How does a binder hold on to a surface where greasy side chains, charges of both signs and stretches of bare backbone lie side by side? That was the problem posed by this site on an NRDE family protein from Gammaproteobacteria, and the binder facing it was a nanobody of 122 residues.

The target sequence was: MCLILFAHQVNNQYPLVVAANRDEFHQRPTDASHYWLEHPQVLAGRDRQAGGSWMGVNRSGHFAAVTNSRDPEQTKAAERSRGELVLGYLQGDLSAQQYLDQLSLRAGAYAGFNLLLGDREDLWYVSNSGPSSEQSPRRLTPGIYGLSNASLDTPWPKVQRGKQVMAELLQHPLDHSALATAVDSRQLASKNQLDLQAMNTEMDQLLSAQFIVGDTYGTRATTTCWQTSAGKFHWKERSFDARGDLIEVVEKEV

The starting design was: DVQLVESGGGLVQPGGSLRLSCAASGFTFRYYIMGWFRQAPGKEREFIGAIIGGDSDSFYAVSVKGRFTISRDNSKNTLYLQMNSLRPEDTAVYYCAANGLDLFSDEPNLYWGQGTLVTVSS

The predicted pose of the binder on its target:
Amino acid sequence: MCLILFAHQVNNQYPLVVAANRDEFHQRPTDASHYWLEHPQVLAGRDRQAGGSWMGVNRSGHFAAVTNSRDPEQTKAAERSRGELVLGYLQGDLSAQQYLDQLSLRAGAYAGFNLLLGDREDLWYVSNSGPSSEQSPRRLTPGIYGLSNASLDTPWPKVQRGKQVMAELLQHPLDHSALATAVDSRQLASKNQLDLQAMNTEMDQLLSAQFIVGDTYGTRATTTCWQTSAGKFHWKERSFDARGDLIEVVEKEV
Amino acid sequence: DVQLVESGGGLVQPGGSLRLSCAASGFTFRYYIMGWFRQAPGKEREFIGAIIGGDSDSFYAVSVKGRFTISRDNSKNTLYLQMNSLRPEDTAVYYCAANGLDLFSDEPNLYWGQGTLVTVSS
């Protein structure tokens, strides 16, 4: 997951509203969102190379998503894949708090990540990157948030634009096509704006758009999702080819 | 162990050409943005260009656009910099860099090479 815009308890009818893009190499084998055979309560896309997921929901009203957090201090390969973090929560019986308590014992076994865990009432954020004072799990207050590959609400141009669009959309009835516009900009950041992305080099200019179009790497999926006050999820995932053209749509209610 | 090892530097006359190589090992090369930087004595490190995959997924600093070409060979885990129409101001230590894109990788995100010296003088 490279960009996630989300609203927590901003609209009483919709405790959670999400628009997200997964950016990835086009040759990396991926399954679009489905109910997993071995975990039939889990709706998520699947990375076939690592076997994990970047975002999903379950029939118990839980939500989880993970992004990289860039960690210039990491010098060695991690022991565990970040791809297990989402599925580990969604397939099990633990509360978000119980899962986070267990995760705190092994958080150093992963490369840098940002993790969102939700249920019908609460949304939790945790990162294993940055100062140790900022790595404790946080129960989020009501608000509109954005997350990419730094910390929560790092004011990258793509994050700021998405939050603004989300705020406007929440004043109207929810619609998947409208919600997707929160993450649909193909505009690259200017040189001056790259400093706001906390990127180490201008190498990252190719990644500065919300929706990335490239021959080998780009936005593979846009997912829009919201939860109702009754706990039901509305989920739509659009998959794209290397030209940025729509090739598959999955729409589910969970 | 991750390694990025630059080679191909040396002395070249103005207007000449030189090709640098960067041999990569210890990480999944195809899942990284690869880039070139340079640092002249007494100056800050300057970005040259970067490449994700093929030629259409690359970009260059204005100072070198049209003279330098970045390419990569994923089967050999090697990044290249073709430098043409060289000028004395191109004299610098040239560095290769790798920035990881894979969410599910256990590999570190950023690596730097040791550098190779290019001197352009008559």

Residues are numbered sequentially along each chain, without an antibody numbering scheme. Every structure and binding outcome here was computed, and none was measured.

We began with Leu101Thr, in the binder's CDR3. With this mutation, binding was expected to decrease relative to the starting design. Leucine had rested against the target's Phe25 and Tyr217, while threonine reached only Tyr217. A shorter, more polar side chain probably covered these rings less well, so leucine stayed.

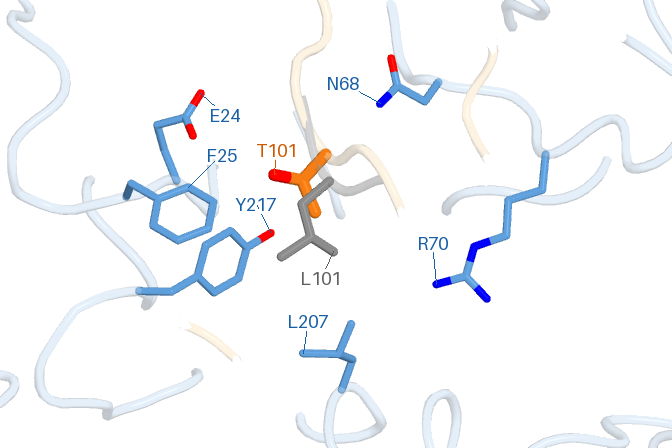
Leu101Thr near target Phe25 and Tyr217, with the old side chain gray, the new one orange and target residues blue. These views use one predicted model apiece and draw its polar contacts as dashes; the discussion ignores those that don't recur across predictions.

Next came Asp57Ser in CDR2, with Phe104Asp and Ser105Asp in CDR3. There was reason to expect weaker binding. Ser57 gave up hydrogen bonds to the target's Asp215 and Thr216. Phe104 had nestled among target Asp47, Ala50, Gly52, Ser53, Trp54 and Gly83, whereas aspartate merely grazed Arg82. Asp105 gained a salt bridge to that arginine, but emptying the pocket may have cost more. The starting design stood.

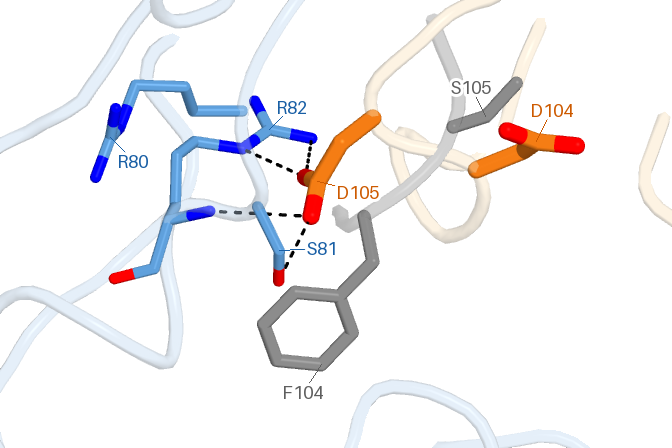
Phe104Asp and Ser105Asp near target Arg80, Ser81 and Arg82, with the old binder laid onto the new pose.

Consider Ile52Trp and Gly53Ser in CDR2, with Leu110His in CDR3. Predicted affinity was sharply lowered, and all were dropped. Ile52 had lain against the target's Phe25, Leu206 and Tyr217, while the other two positions had made little contact. The variant could not be placed reliably, so crowding by tryptophan was only a guess.

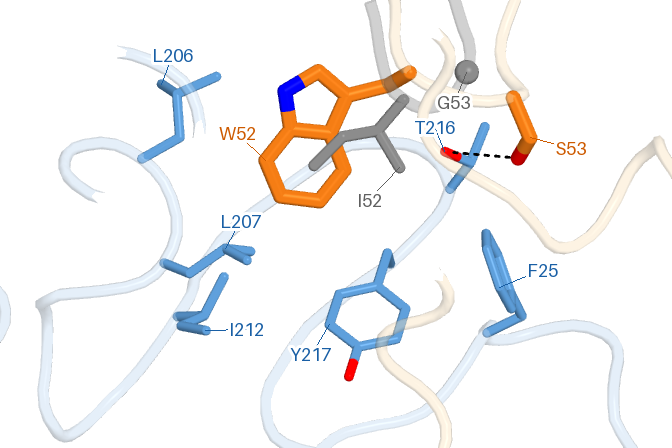
Ile52Trp and Gly53Ser with target Phe25, Leu206, Thr216 and Tyr217.

For Ile33Leu in CDR1 with Asp102Ser in CDR3, the prediction was improved binding. Leu33 kept the same target partners, Met203 and Leu207. Asp102 had formed a salt bridge with the target's Arg28 while sitting close to the negative Glu24; serine hydrogen-bonded to both. Relief of that repulsion was a plausible reason, although neither mutation was tried alone. The pair was carried forward in the best design so far.

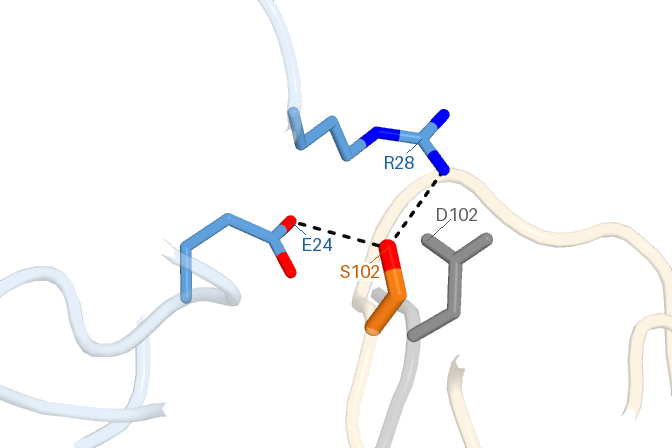
Asp102Ser with target Glu24 and Arg28.

As a result of Asp57Tyr and Ser105Glu, in CDR2 and CDR3, predicted affinity roughly held. Tyr57 exchanged hydrogen bonds with the target's Asp215 and Thr216 for a bond to the Leu206 backbone and packing against Leu206, Ile212 and Gly214. Glu105 added a salt bridge to target Arg28. The new contacts brought no evident net gain, and neither mutation was kept.

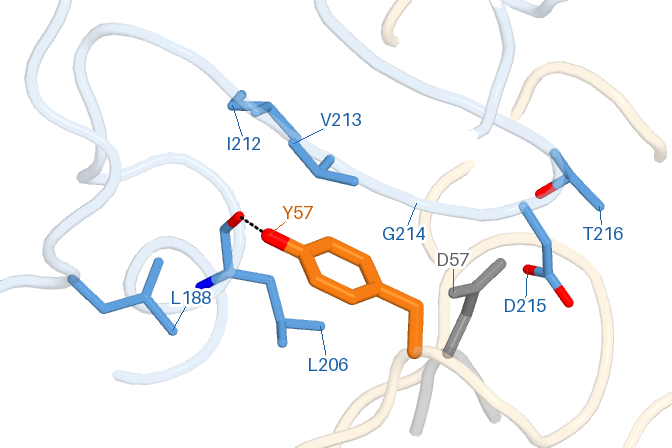
Asp57Tyr near target Leu206, Ile212, Gly214, Asp215 and Thr216.

Once Ile52Trp was taken alone, binding was expected to fall far below that of the best design so far. Isoleucine had fitted against the target's Phe25, Thr216 and Tyr217, and with tryptophan no dependable complex emerged. This mutation was thus enough to do the damage, presumably because the large ring had no room.

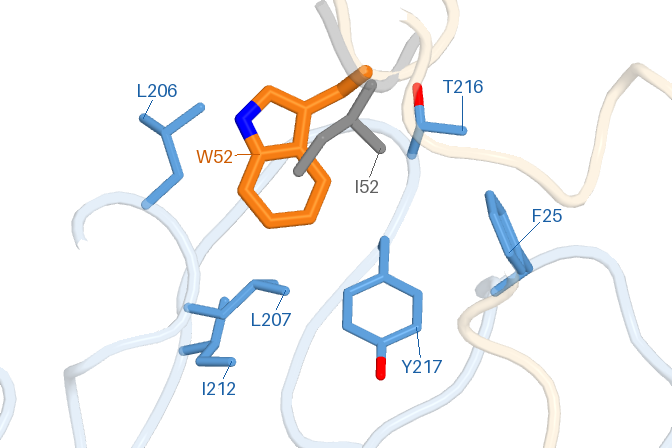
Ile52Trp with target Phe25, Leu206, Thr216 and Tyr217.

The following step combined Ile52Trp with Asn99Arg and Asn109Tyr in CDR3. There was reason to expect far weaker binding. Asn99 had only brushed the target, and Asn109 had hydrogen-bonded to the backbone of target Ser69. Again the binder's placement was uncertain. Since Trp52 alone could account for that, the step said little about its companions, and none was retained.

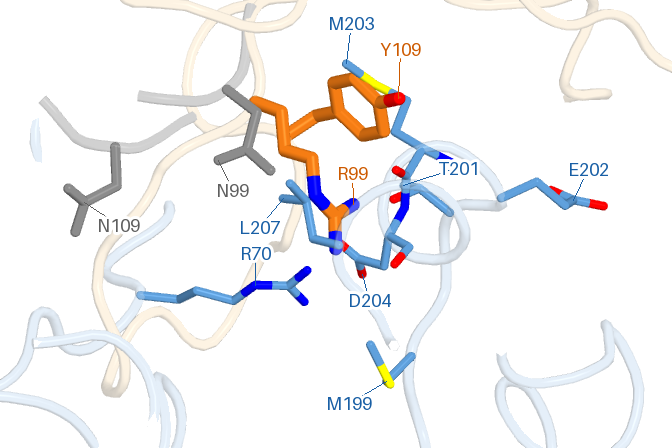
Asn109Tyr and Asn99Arg near target Arg70, Met203, Asp204 and Leu207, with the variant laid onto the earlier design's pose.

Now consider Tyr31Arg, in CDR1. Relative to the best design so far, modelled affinity was greatly lowered. Tyrosine had leaned on the target's Phe25 and Arg28 and hydrogen-bonded to Gln49. Arginine still touched Phe25, but lost the hydrogen bond and brought a positive charge close to Arg28. Repulsion was a likely cause, and tyrosine remained.

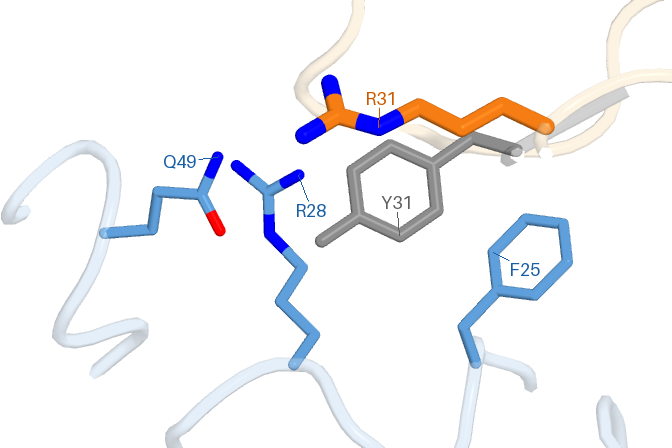
Tyr31Arg with target Phe25, Arg28 and Gln49.

For Leu103Glu, Phe104Ile and Tyr111Leu, all in CDR3, the computed verdict was improved binding. Leu103 had packed against the target's Trp54, Val66, Thr67 and Asn68. Glutamate reached to Met1 and Cys2, hydrogen-bonding to Asn149 and to the backbone of Cys2 and Asn68. Amide groups like these can compensate a carboxylate for the water it sheds, which may have helped here.

Ile104 occupied much the same pocket as phenylalanine and added backbone hydrogen bonds to target Ser81 and Gly83. Leu111 lost tyrosine's bond to the backbone of target Thr75. No single mutation could claim the gain, and all three entered the best design so far.

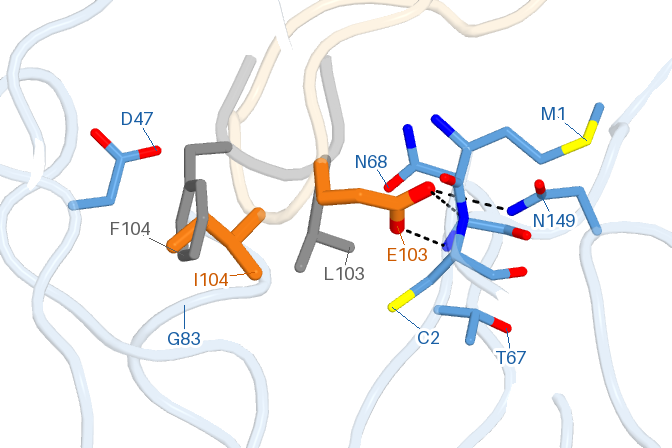
Phe104Ile and Leu103Glu with target Met1, Cys2, Asp47, Asn68, Gly83 and Asn149.

As a result of Phe59Thr in CDR2 and Leu101Trp in CDR3, predicted affinity decreased. Phe59 had spanned the target's Glu202, Gln205 and Leu206, and threonine retained only Leu206. Trp101 left target Phe25 and met Arg70 and Asn149, while the binder's Glu103 lost its hydrogen bonds to Asn68 and Asn149. Either mutation could have been responsible, and both were set aside.

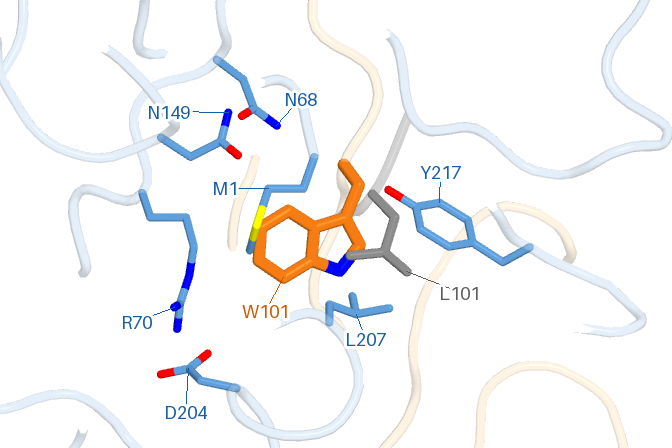
Leu101Trp near target Asn68, Arg70, Asn149, Leu207 and Tyr217.

With Leu101Trp on its own, binding was also expected to decrease. Tryptophan kept the target's Leu207 and Tyr217 and gained Arg70, but again let go of Phe25. A smaller and a larger replacement had now both lost that ring, suggesting that leucine's shape was what suited the position.

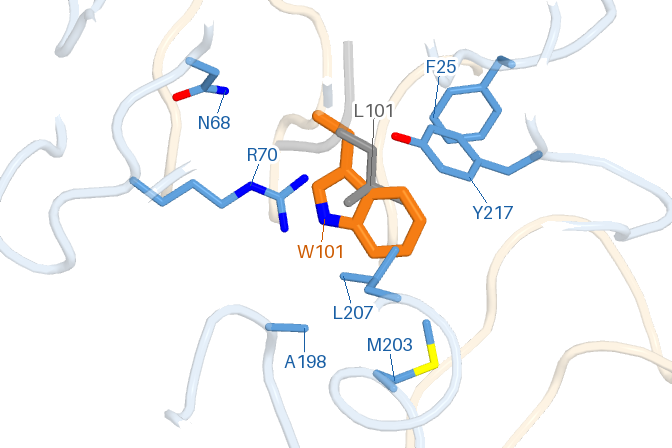
Leu101Trp with target Phe25, Arg70, Leu207 and Tyr217.

Then came Ser102Arg and Glu103Asp, in CDR3. There was reason to expect much weaker binding. Arg102 lost serine's hydrogen bond to the target's Glu24 and sat beside the positive Arg28. The shorter Asp103 gave up glutamate's bonds to target Cys2, Asn68 and Asn149. It found a salt bridge with Arg22, but also approached Glu24 and Asp47. Like charges may have hurt at both positions, and the pair was discarded.

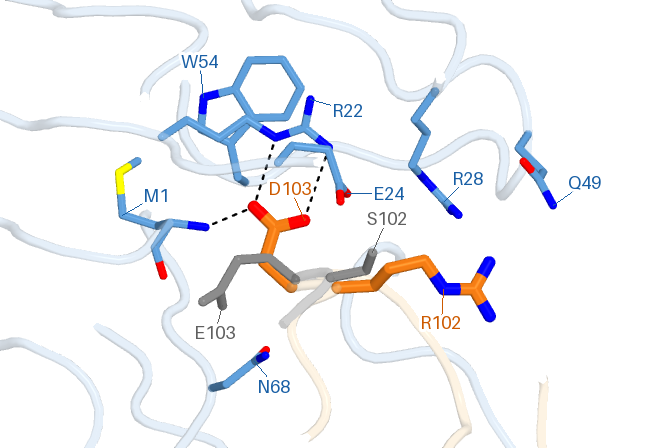
Glu103Asp and Ser102Arg with target Met1, Arg22, Glu24 and Arg28.

Consider Leu33Gln, Ile52Thr and Ile104Val, one in each CDR. Predicted affinity was lowered by a wide margin, and none was kept. Leu33 had touched the target's Met203 and Leu207, Ile52 its Phe25, Leu206 and Thr216, and Ile104 the pocket beside its Trp54. Making these side chains smaller or more polar perhaps removed too much hydrophobic contact, but no trustworthy arrangement was available to check.

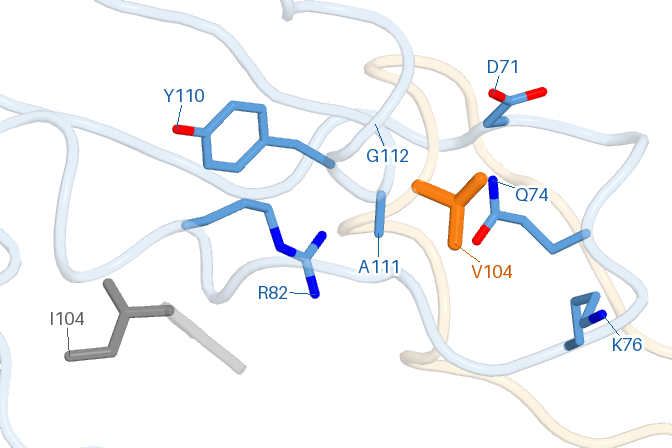
Ile104Val near target Asp71, Gln74, Lys76 and Arg82, with the variant laid onto the earlier design's pose.

For Tyr31Arg, Glu103Asp and Asn109Tyr together, the prediction was severely weakened binding. Arg31 again faced the target's Arg28, and Asp103 again paired with Arg22 while lying near Glu24. Tyr109 traded asparagine's hydrogen bonds for contact with target Arg70. Arg31 had already been costly alone, so the other two could not be judged, and the best design so far was unchanged.

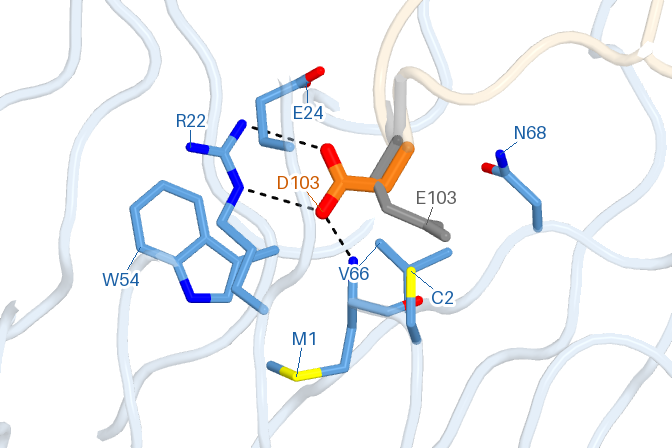
Glu103Asp with target Met1, Cys2, Arg22, Glu24 and Asn68.

As a result of Leu33Trp, in CDR1, computed affinity held about level. Tryptophan kept the target's Met203 and Leu207 and extended to Phe25, Leu206 and Tyr217. Meanwhile the binder's Ile52 lost Phe25 and Leu206. The ring seemed largely to take over surface that a neighbor had already covered, and leucine stayed.

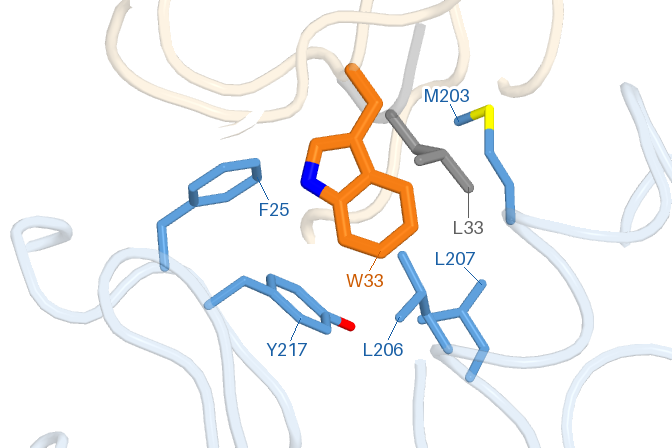
Leu33Trp with target Phe25, Met203, Leu206, Leu207 and Tyr217.

Once Ser102Arg was considered alone, binding was expected to drop steeply. The hydrogen bond to the target's Glu24 disappeared, and the new charge lay against Arg28. Aspartate and arginine had each met a like charge here, so the small, neutral serine, which was retained, appeared best suited to sit between the two.

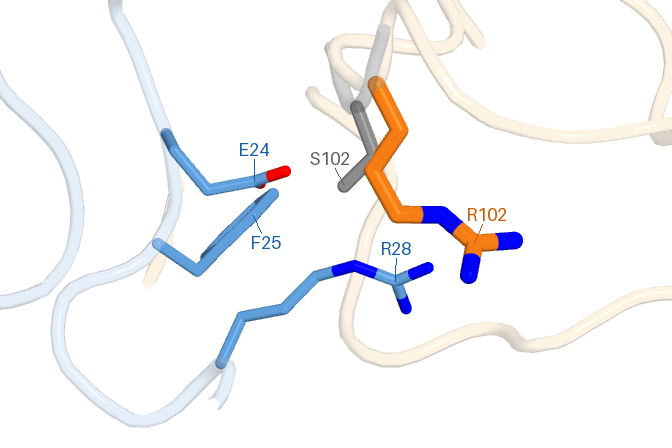
Ser102Arg with target Glu24, Phe25 and Arg28.

Then came Asn109Tyr by itself, in CDR3. There was reason to expect stronger binding than with the best design so far. Asparagine had hydrogen-bonded to the target's Arg82 and to the backbone of Ser69 and Gly112. Tyrosine instead lay along the target loop at Arg70, Asp71 and Pro72, and its backbone bonded to that of Gln74. The broad ring contact apparently outweighed the lost bonds, a benefit that Trp52 and Arg31 had probably masked earlier. The mutation was kept.

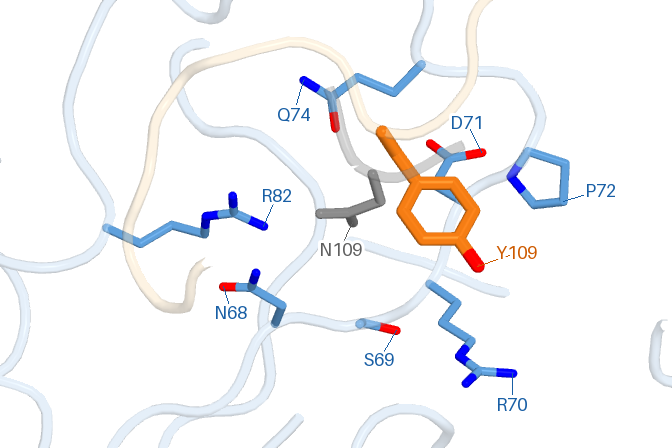
Asn109Tyr with target Ser69, Arg70, Asp71, Pro72, Gln74 and Arg82.

That left the overall best design, which carried Ile33Leu, Asp102Ser, Leu103Glu, Phe104Ile, Asn109Tyr and Tyr111Leu. It was predicted to bind far better than the start, and its interface was modelled with confidence.

Its sequence was: DVQLVESGGGLVQPGGSLRLSCAASGFTFRYYLMGWFRQAPGKEREFIGAIIGGDSDSFYAVSVKGRFTISRDNSKNTLYLQMNSLRPEDTAVYYCAANGLSEISDEPYLLWGQGTLVTVSS

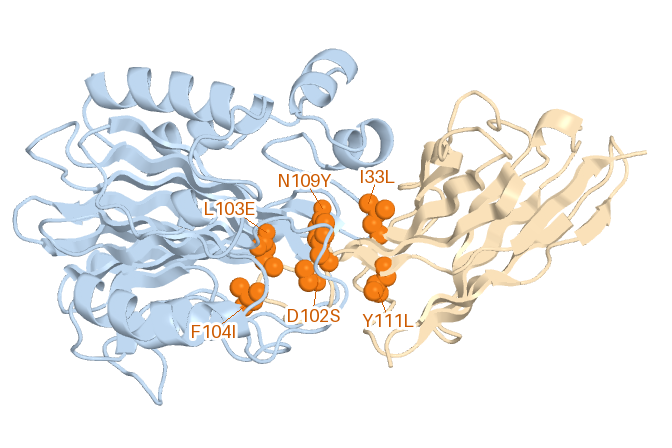
The whole final complex, with the target pale blue, the binder pale orange and side chains that differ from the start as orange spheres.

So what did this target want? The predictions favored a CDR3 that matched each patch in turn. That meant Leu101 against the target's Phe25, Leu207 and Tyr217, and a small, neutral hydrogen-bonding residue at 102 between target Glu24 and Arg28. It meant a glutamate at 103 long enough to reach the amides of target Cys2, Asn68 and Asn149, and a hydrophobic side chain at 104 beside target Trp54, although those two were only changed in combinations. At 109, it meant tyrosine along the target loop around Pro72.

Elsewhere, the favored binder kept Tyr31 and a compact Ile52 on target Phe25, while its Leu33, Phe37, Phe47 and Phe59 covered the helical patch around target Met203 and Leu206. Extra bulk at 33 brought no predicted gain. The predictions argued against arginine at 31 or 102, next to the target's Arg28, against tryptophan at 52, and against replacements at 101 that let go of the target's Phe25.